# Nanobody design against an OmpH family protein

The target was a bacterial outer membrane protein of the OmpH family.

Target sequence: MEVSTLKLLKTLVVATALTLAAPFSLAQAAEVKIGYVSVAEILKSAPQAEAASKRLEKEFAPRQRGLVEAQKKLRQSEEKLSKDSAVMGESQRRSLEGDIRNQARELKRTSDEFREDFNMRRNEELGKFQKEVLEVINGVAKEEGFDLIVNDGATLYVSPQVDVTKKVLGRLTSK

Starting nanobody (VHH, 113 residues): EVQLVESGGGVVQPGGSLRLSCVASRIDFLLFPRAWYRQTPGNQRDWLATIKALQIEKYADSVKGRFTVSRDNAKNTVYLQMNSLRPEDTALYYCRDRHNDYWGQGTLVTVSS

This is the structural model for those sequences.
Amino acid sequence: MEVSTLKLLKTLVVATALTLAAPFSLAQAAEVKIGYVSVAEILKSAPQAEAASKRLEKEFAPRQRGLVEAQKKLRQSEEKLSKDSAVMGESQRRSLEGDIRNQARELKRTSDEFREDFNMRRNEELGKFQKEVLEVINGVAKEEGFDLIVNDGATLYVSPQVDVTKKVLGRLTSK
Amino acid sequence: EVQLVESGGGVVQPGGSLRLSCVASRIDFLLFPRAWYRQTPGNQRDWLATIKALQIEKYADSVKGRFTVSRDNAKNTVYLQMNSLRPEDTALYYCRDRHNDYWGQGTLVTVSS
């Protein structure tokens, strides 16, 4: 009878110890790791963004020079009318006024087209760059065990431990 | 051909703020780099900041963290926000179109008590 009572006491002590371990496991399972990235700093610093900017400048430079020259031509025609109208024949003056109207209309049309084309190409280059940045961010998130990465938006404070901007930029720079 | 007009200069106390504007007064597409410079008497113009396509912003070390460059393409305007101004920021401030090498006439900023 005493041996049976002693076995019950030993069993009760072991069972109590096991139940105390369970609460610690549940508390650890609720932890979430949040990271931060400054997309604005990446845009300022990444060589891919600089390369895209230079491609756009090179692609559109000839068209911009054409617009500047067309503006110069229009201005020269307007100056000729202003300075020489009193000594022109009526037919010559009317022809110059027609030329000025046509030059102004064409300049506006080509300027509007240039702006539209540049904005389209800029958005295309930005989209390609943003996709590349997102791929790098996802890689960092998997390596570091982040559950969420936020950008500049509503962030008021960021500790250096959660700020992965430099790591992301380093990966972009090494590609 | 292209005319750039700076504005927003004035007199401000140390620690104050000013916002400079650079407006293209003729057909000029603020799609290309724009830069801000400043000049004190007897010195060359010092580069301060550049804004490029894709909102790339570059700053001289002397103004980094205090000055911010931005643009509004709909208004053909580039801005320079200057915060925490110091007496050594007193200068004539210029906007430049580096692609076509055009300069504005400048706007004076004076930082003094």

The site lay on target helices, within Leu43 to Arg75 and Ser111 to Leu126. It mixed nonpolar residues (Leu56, Phe60, Phe114, Phe118, Leu126) with polar and charged ones (Lys44, Glu50, Glu57, Gln64, Gln71). Numbering is sequential along each chain and follows no antibody scheme.

All structures and outcomes here were model predictions, untested by experiment. Each step applied substitutions to the incumbent, the best design so far.

## Step 1

Arg26Ala + Leu31Lys + Phe32Trp altered CDR1. Arg26 had rested against the like-charged target Arg75, Leu31 against target Phe114 and Phe118, and Phe32 against target Glu57, Ala61 and Gln64. The set likely disfavored complex formation and was dropped. No reliable pose emerged. Placing a charge beside aromatic rings, or enlarging position 32, may have outweighed any relief of repulsion.

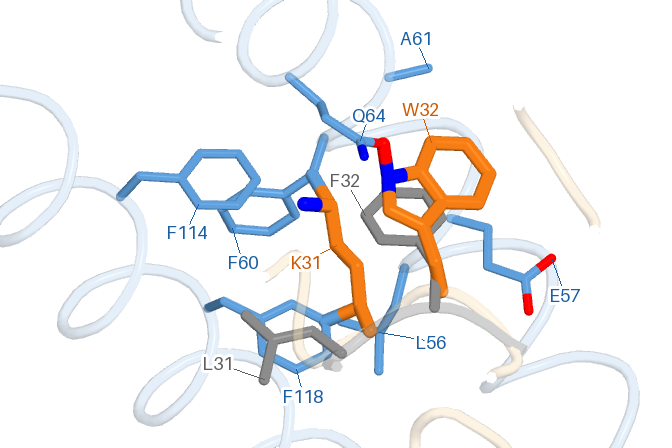
Phe32Trp + Leu31Lys near target Phe60, Phe114 and Phe118, with old side chains gray, new ones orange and target residues blue. Throughout, dashed lines are the polar contacts of just the one model drawn; only those that persist from model to model count as bonds in the text.

## Step 2

Leu31Tyr + Ile56Leu replaced the leucine on target Phe114 and Phe118 and a CDR2 isoleucine on target Ala49. This binder roughly matched the incumbent in predicted binding and was not adopted. Tyr31 retained only target Phe118, while Leu56 reached target Lys44, Ala49 and Glu50, so loss and gain may have cancelled.

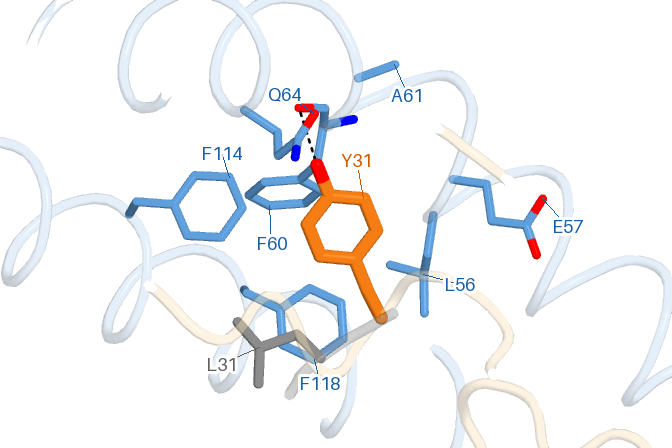
Leu31Tyr near target Phe114 and Phe118.

## Step 3

Ile27Tyr + Pro33Gly + Ile56Lys changed residues lying against target Gln71, Glu57 and Ala49, respectively. Grafting them onto the incumbent loosened its modelled grip, and they were discarded. The variant could not be placed with confidence. Glycine may have made CDR1 too flexible, or lysine may have been repelled by target Lys44.

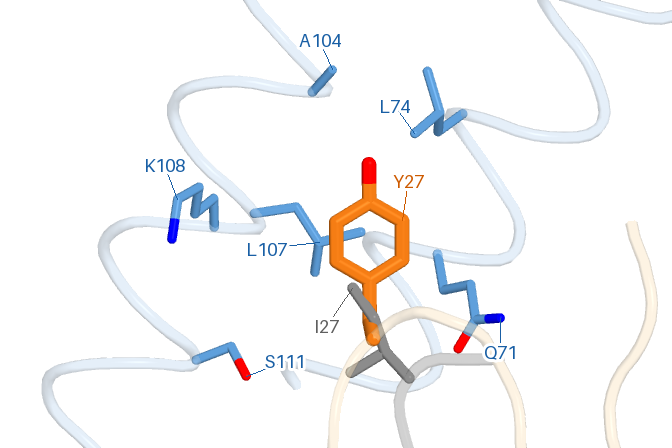
Ile27Tyr near target Gln71, Leu74 and Leu107.

## Step 4

Asp28Gln + Leu54Val replaced an aspartate grazing target Gln64 and a leucine nestled against target Ala52, Arg122 and Leu126. The pair appeared detrimental to predicted binding and was dropped. New contacts were uncertain, but valine may have been too short to fill leucine's place.

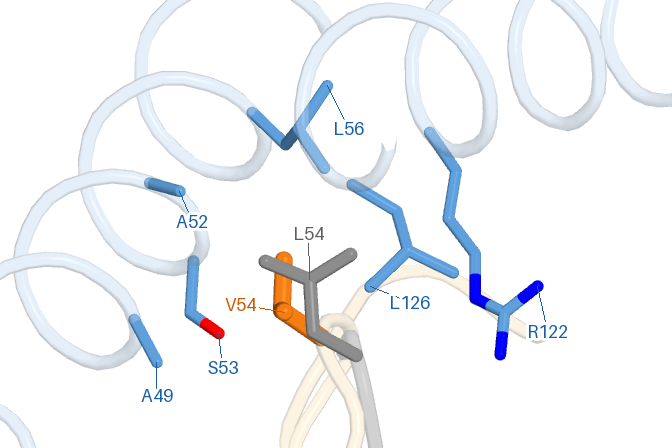
Leu54Val near target Ala52, Arg122 and Leu126.

## Step 5

Leu54Asn + Glu57Asp + Asn100Ser changed that same leucine, a glutamate salt-bridged to target Lys44, and a CDR3 asparagine brushing target Gln64. The computed outcome for target engagement was a loss, so the incumbent stayed. No dependable structure resulted. Polar asparagine plausibly suited the leucine's largely nonpolar niche poorly, and the shorter aspartate may have strained the salt bridge.

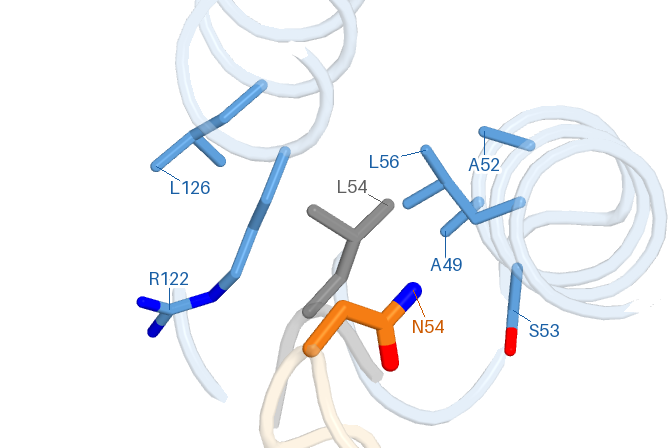
Leu54Asn, laid onto the earlier design's pose, near target Ala52, Arg122 and Leu126.

## Step 6

Arg26Ala + Phe32His + Ile56Thr replaced the arginine beside target Arg75, the ring on target Glu57, Ala61 and Gln64, and the isoleucine on target Ala49. The model indicated impaired binding, and the set was rejected. Its geometry was unresolved, though greater polarity at positions 32 and 56 could have weakened packing.

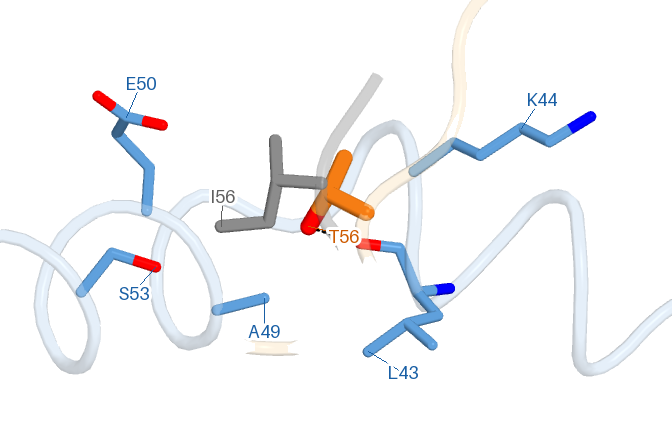
Ile56Thr near target Lys44, Ala49 and Glu50.

## Step 7

Asp28Thr + Ile56His altered a marginal contact with target Gln64 and the packing against target Ala49. The pair likely disfavored complex formation and was not kept. With no trustworthy pose, a poor fit of the polar histidine ring against target Ala49 was only a possibility.

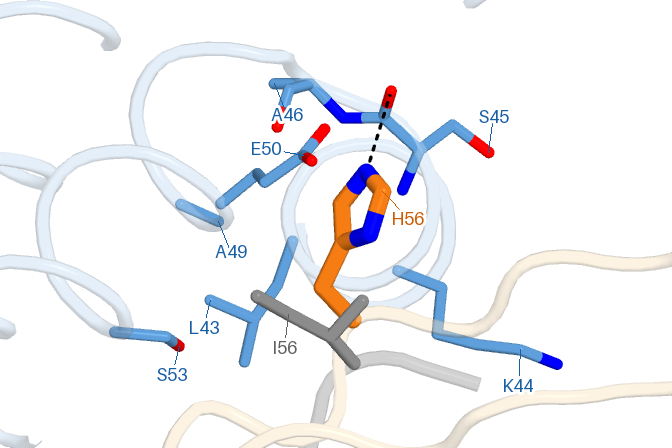
Ile56His near target Lys44, Ala49 and Glu50.

## Step 8

Leu31Tyr + Ala53Arg + Ile56Val came next. Leu31 had met target Phe114 and Phe118, Ala53 had skimmed target Ser53 and Phe118, and Ile56 had met target Ala49. This binder underperformed the incumbent in predicted binding and was dropped. Its placement was uncertain. Since Tyr31 had been tolerated in step 2, the bulky, charged Arg53 was a likelier cause.

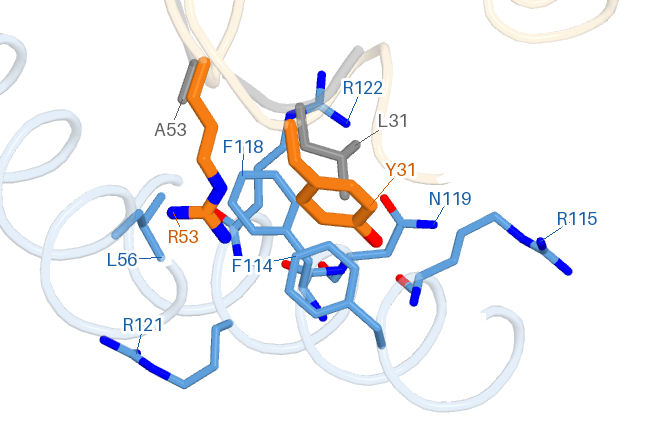
Leu31Tyr + Ala53Arg, laid onto the earlier design's pose, near target Phe114, Phe118 and Arg122.

## Step 9

Asp28Ser + Phe29His + Asn100Lys changed residues that each only grazed target Gln64. Adding them to the incumbent weakened its predicted hold, and they were discarded. No clear binding mode emerged, and the faint original contacts did not explain the loss.

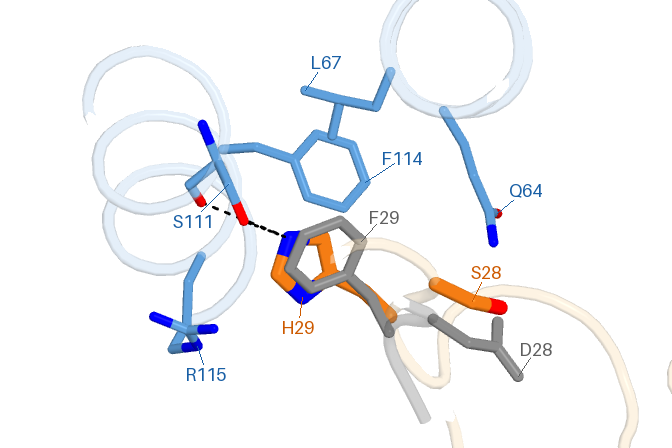
Phe29His + Asp28Ser near target Gln64, Phe114 and Arg115.

## Step 10

Phe29Tyr + Pro33Lys + Ile56Val replaced a ring brushing target Gln64, a proline against target Glu57 and the isoleucine on target Ala49. The set appeared beneficial to predicted binding, and the variant became the incumbent.

Tyr29 lay against target Gln64 and Phe114, Lys33 formed a salt bridge with target Glu57, and Val56 met target Ala49 and Glu50. Binder Leu31 left both its aromatic partners, Leu30 and Phe32 took up target Phe118, and Arg26 gained a backbone hydrogen bond to target Gln71. Charge pairing and a reseated CDR1 may both have helped.

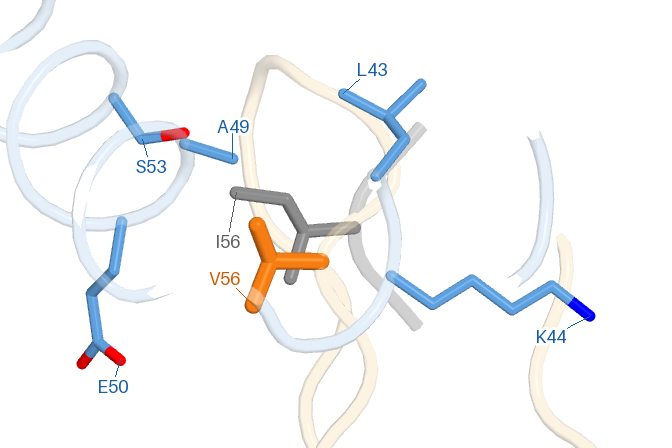
Ile56Val near target Ala49 and Glu50.

## Step 11

Leu30Ile + Phe32Leu changed the leucine on target Phe118 and a ring now touching target Glu57, Phe60, Gln64, Phe114 and Phe118. The predicted outcome for engagement was an improvement, and both were carried forward.

Ile30 contacted target Phe114 and Phe118 and made a backbone hydrogen bond to target Gln64. Leu32 settled on target Phe60, Ala61 and Phe118. Although position 32 touched less of the target, the branched aliphatic pair may have fitted the aromatic patch better.

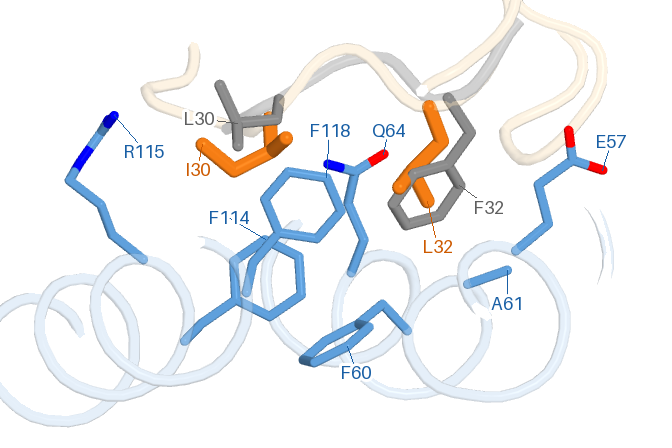
Phe32Leu + Leu30Ile near target Phe60, Phe114 and Phe118.

## Step 12

Lys52Arg + Gln55Gly altered CDR2. Lys52 had paired with target Glu50 and rested on target Ser53, while Gln55 had scarcely reached target Lys44. The model indicated improved binding, and the pair was kept.

Arg52 formed salt bridges with target Glu50 and Glu57, despite lying near the positive target Lys54. Gly55 remained peripheral, and binder Ala53 gained packing and a backbone hydrogen bond to target Glu57. Arginine's broad guanidinium group probably helped span the acids, and glycine may have eased the turn.

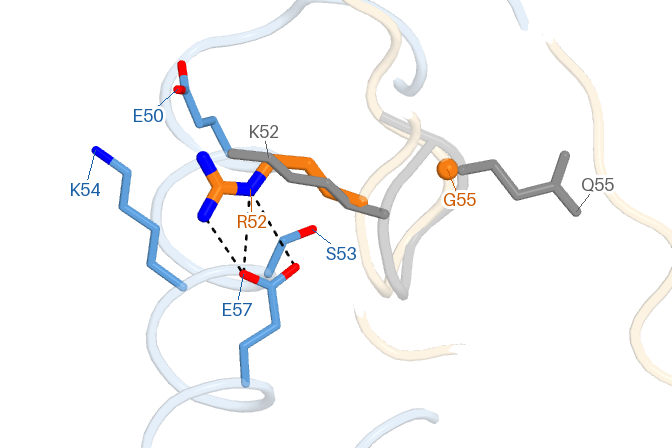
Lys52Arg + Gln55Gly with target Glu50, Lys54 and Glu57.

## Step 13

Tyr29Leu + Ala53Met + Leu54Asn followed. Tyr29 had contacted target Gln64 and Val68, Ala53 target Ser53 and Glu57, and Leu54 target Ala52, Leu56 and Leu126. Both CDR2 residues had also made backbone hydrogen bonds. The set was predicted to strongly disfavor complex formation and was rejected. No credible pose remained. As in step 5, losing the hydrophobic Leu54 was a plausible cause, though methionine could also have crowded the helix.

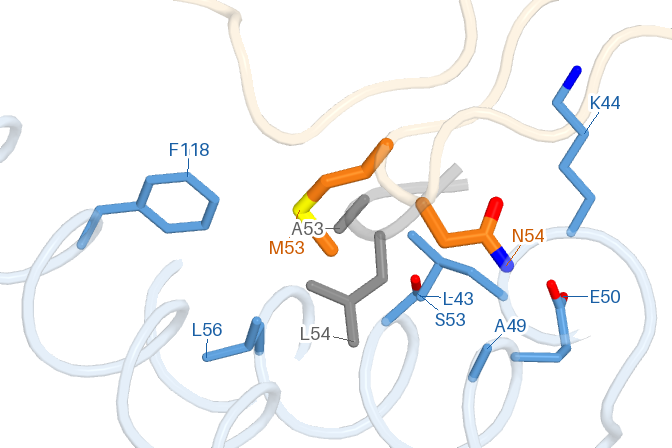
Leu54Asn + Ala53Met near target Ser53, Leu56 and Phe118.

## Step 14

Ala53Val + Arg98Ala + Asn100Phe replaced the alanine on target Ser53 and Glu57, an arginine without lasting target contact, and an asparagine now against target Arg65. This binder outperformed the incumbent in predicted binding and replaced it.

Val53 kept alanine's contacts and added target Leu56 and Phe118. Phe100 spread over target Gln64, Arg65 and Val68, while Ala98 found no steady partner. The added nonpolar packing probably outweighed losses elsewhere, including binder His99's hydrogen bond to target Glu57.

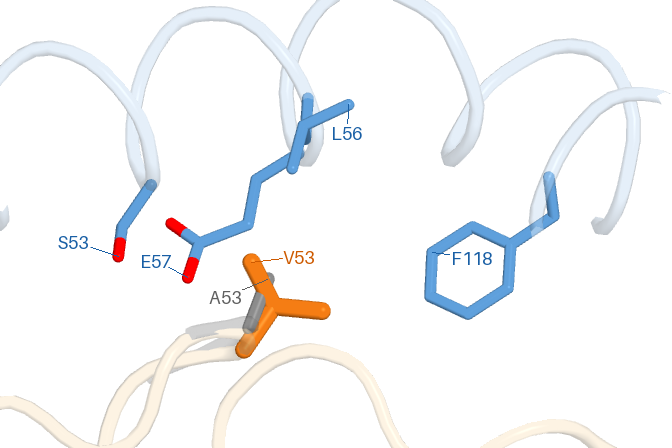
Ala53Val near target Ser53, Leu56, Glu57 and Phe118.

## Step 15

Asp28Thr + Gly55Trp + Glu57Gln changed an aspartate now hydrogen-bonded to target Gln71, a glycine skimming target Lys44, and a glutamate holding that lysine through packing and a backbone-to-backbone hydrogen bond. The set appeared detrimental to modelled binding and was dropped.

Thr28 lost the hydrogen bond and only grazed target Arg115, while Trp55 and Gln57 kept their predecessors' contacts. Binder Tyr29 left target Val68, and Leu32 left target Phe60, suggesting that CDR1 had been unsettled.

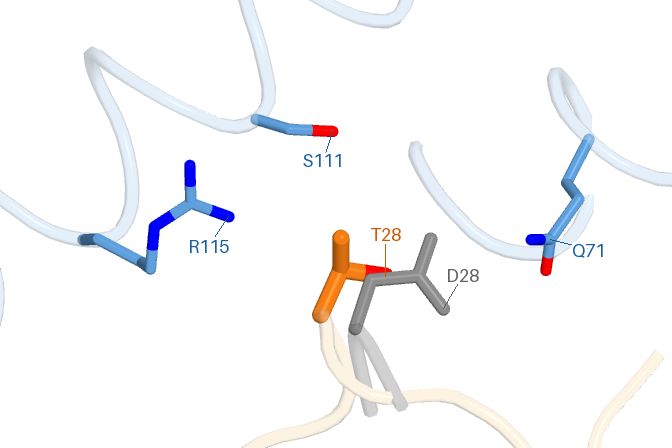
Asp28Thr near target Gln71, Ser111 and Arg115.

## Step 16

Arg52His + Val53Leu + Val56Met replaced the arginine bridging target Glu50 and Glu57, the valine on target Ser53, Leu56, Glu57 and Phe118, and the valine on target Lys44, Ala49 and Glu50. The computed outcome for engagement was a large loss, so the incumbent stayed.

His52 touched target Ser53 and hydrogen-bonded to target Glu57 but formed neither salt bridge. Leu53 retained only target Leu56 and Phe118, and Met56 lay on target Ser45 and Glu50. Binder positions 30, 53 and 99 lost backbone hydrogen bonds. Lost charge pairing and added bulk probably outweighed Lys33's regained salt bridge to target Glu57.

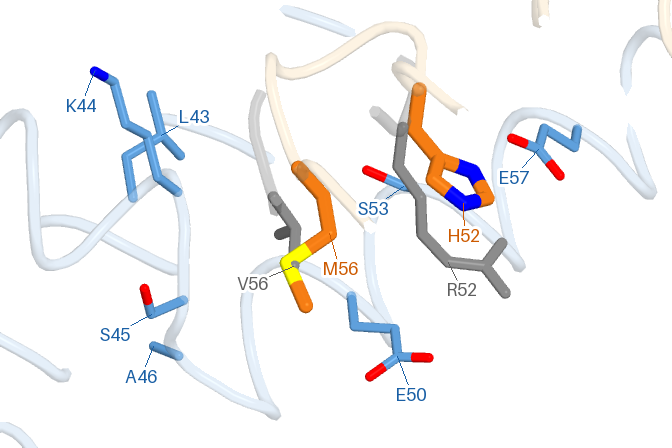
Val56Met + Arg52His near target Ser45, Glu50 and Glu57.

## Final design and target preferences

The best design came from step 14 and was predicted to bind far better than the start. It carried Phe29Tyr + Leu30Ile + Phe32Leu + Pro33Lys + Lys52Arg + Ala53Val + Gln55Gly + Ile56Val + Arg98Ala + Asn100Phe.

Final sequence: EVQLVESGGGVVQPGGSLRLSCVASRIDYILLKRAWYRQTPGNQRDWLATIRVLGVEKYADSVKGRFTVSRDNAKNTVYLQMNSLRPEDTALYYCRDAHFDYWGQGTLVTVSS

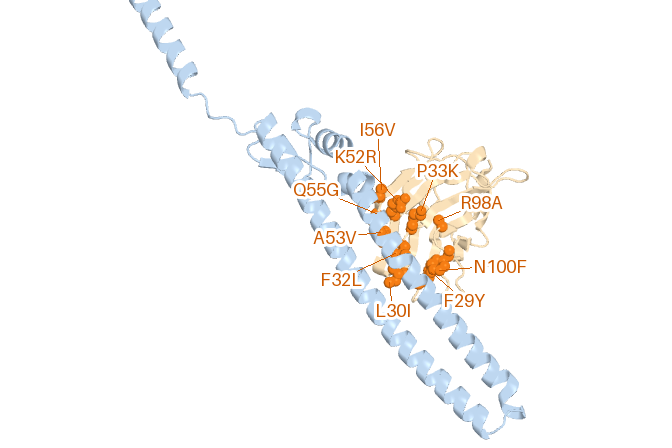
The final complex, with the target pale blue, the binder pale orange and side chains that differ from the start as orange spheres.

No substitution was tried alone, so individual preferences remained inferences. The predictions favored aliphatic side chains on the nonpolar surface: binder Ile30 and Leu32 on the patch formed by target Phe60, Phe114 and Phe118, Val53 and Leu54 around target Leu56, and Val56 on target Ala49. Around these, they favored Arg52 and Lys33 facing the target's glutamates, Asp28 hydrogen-bonding to target Gln71, and aromatic Tyr29 and Phe100 over target Gln64 and Val68.

The predictions disfavored sets that replaced binder Asp28 or Leu54, put histidine at 52, placed anything larger than valine at 53, or introduced a polar or charged side chain at 56.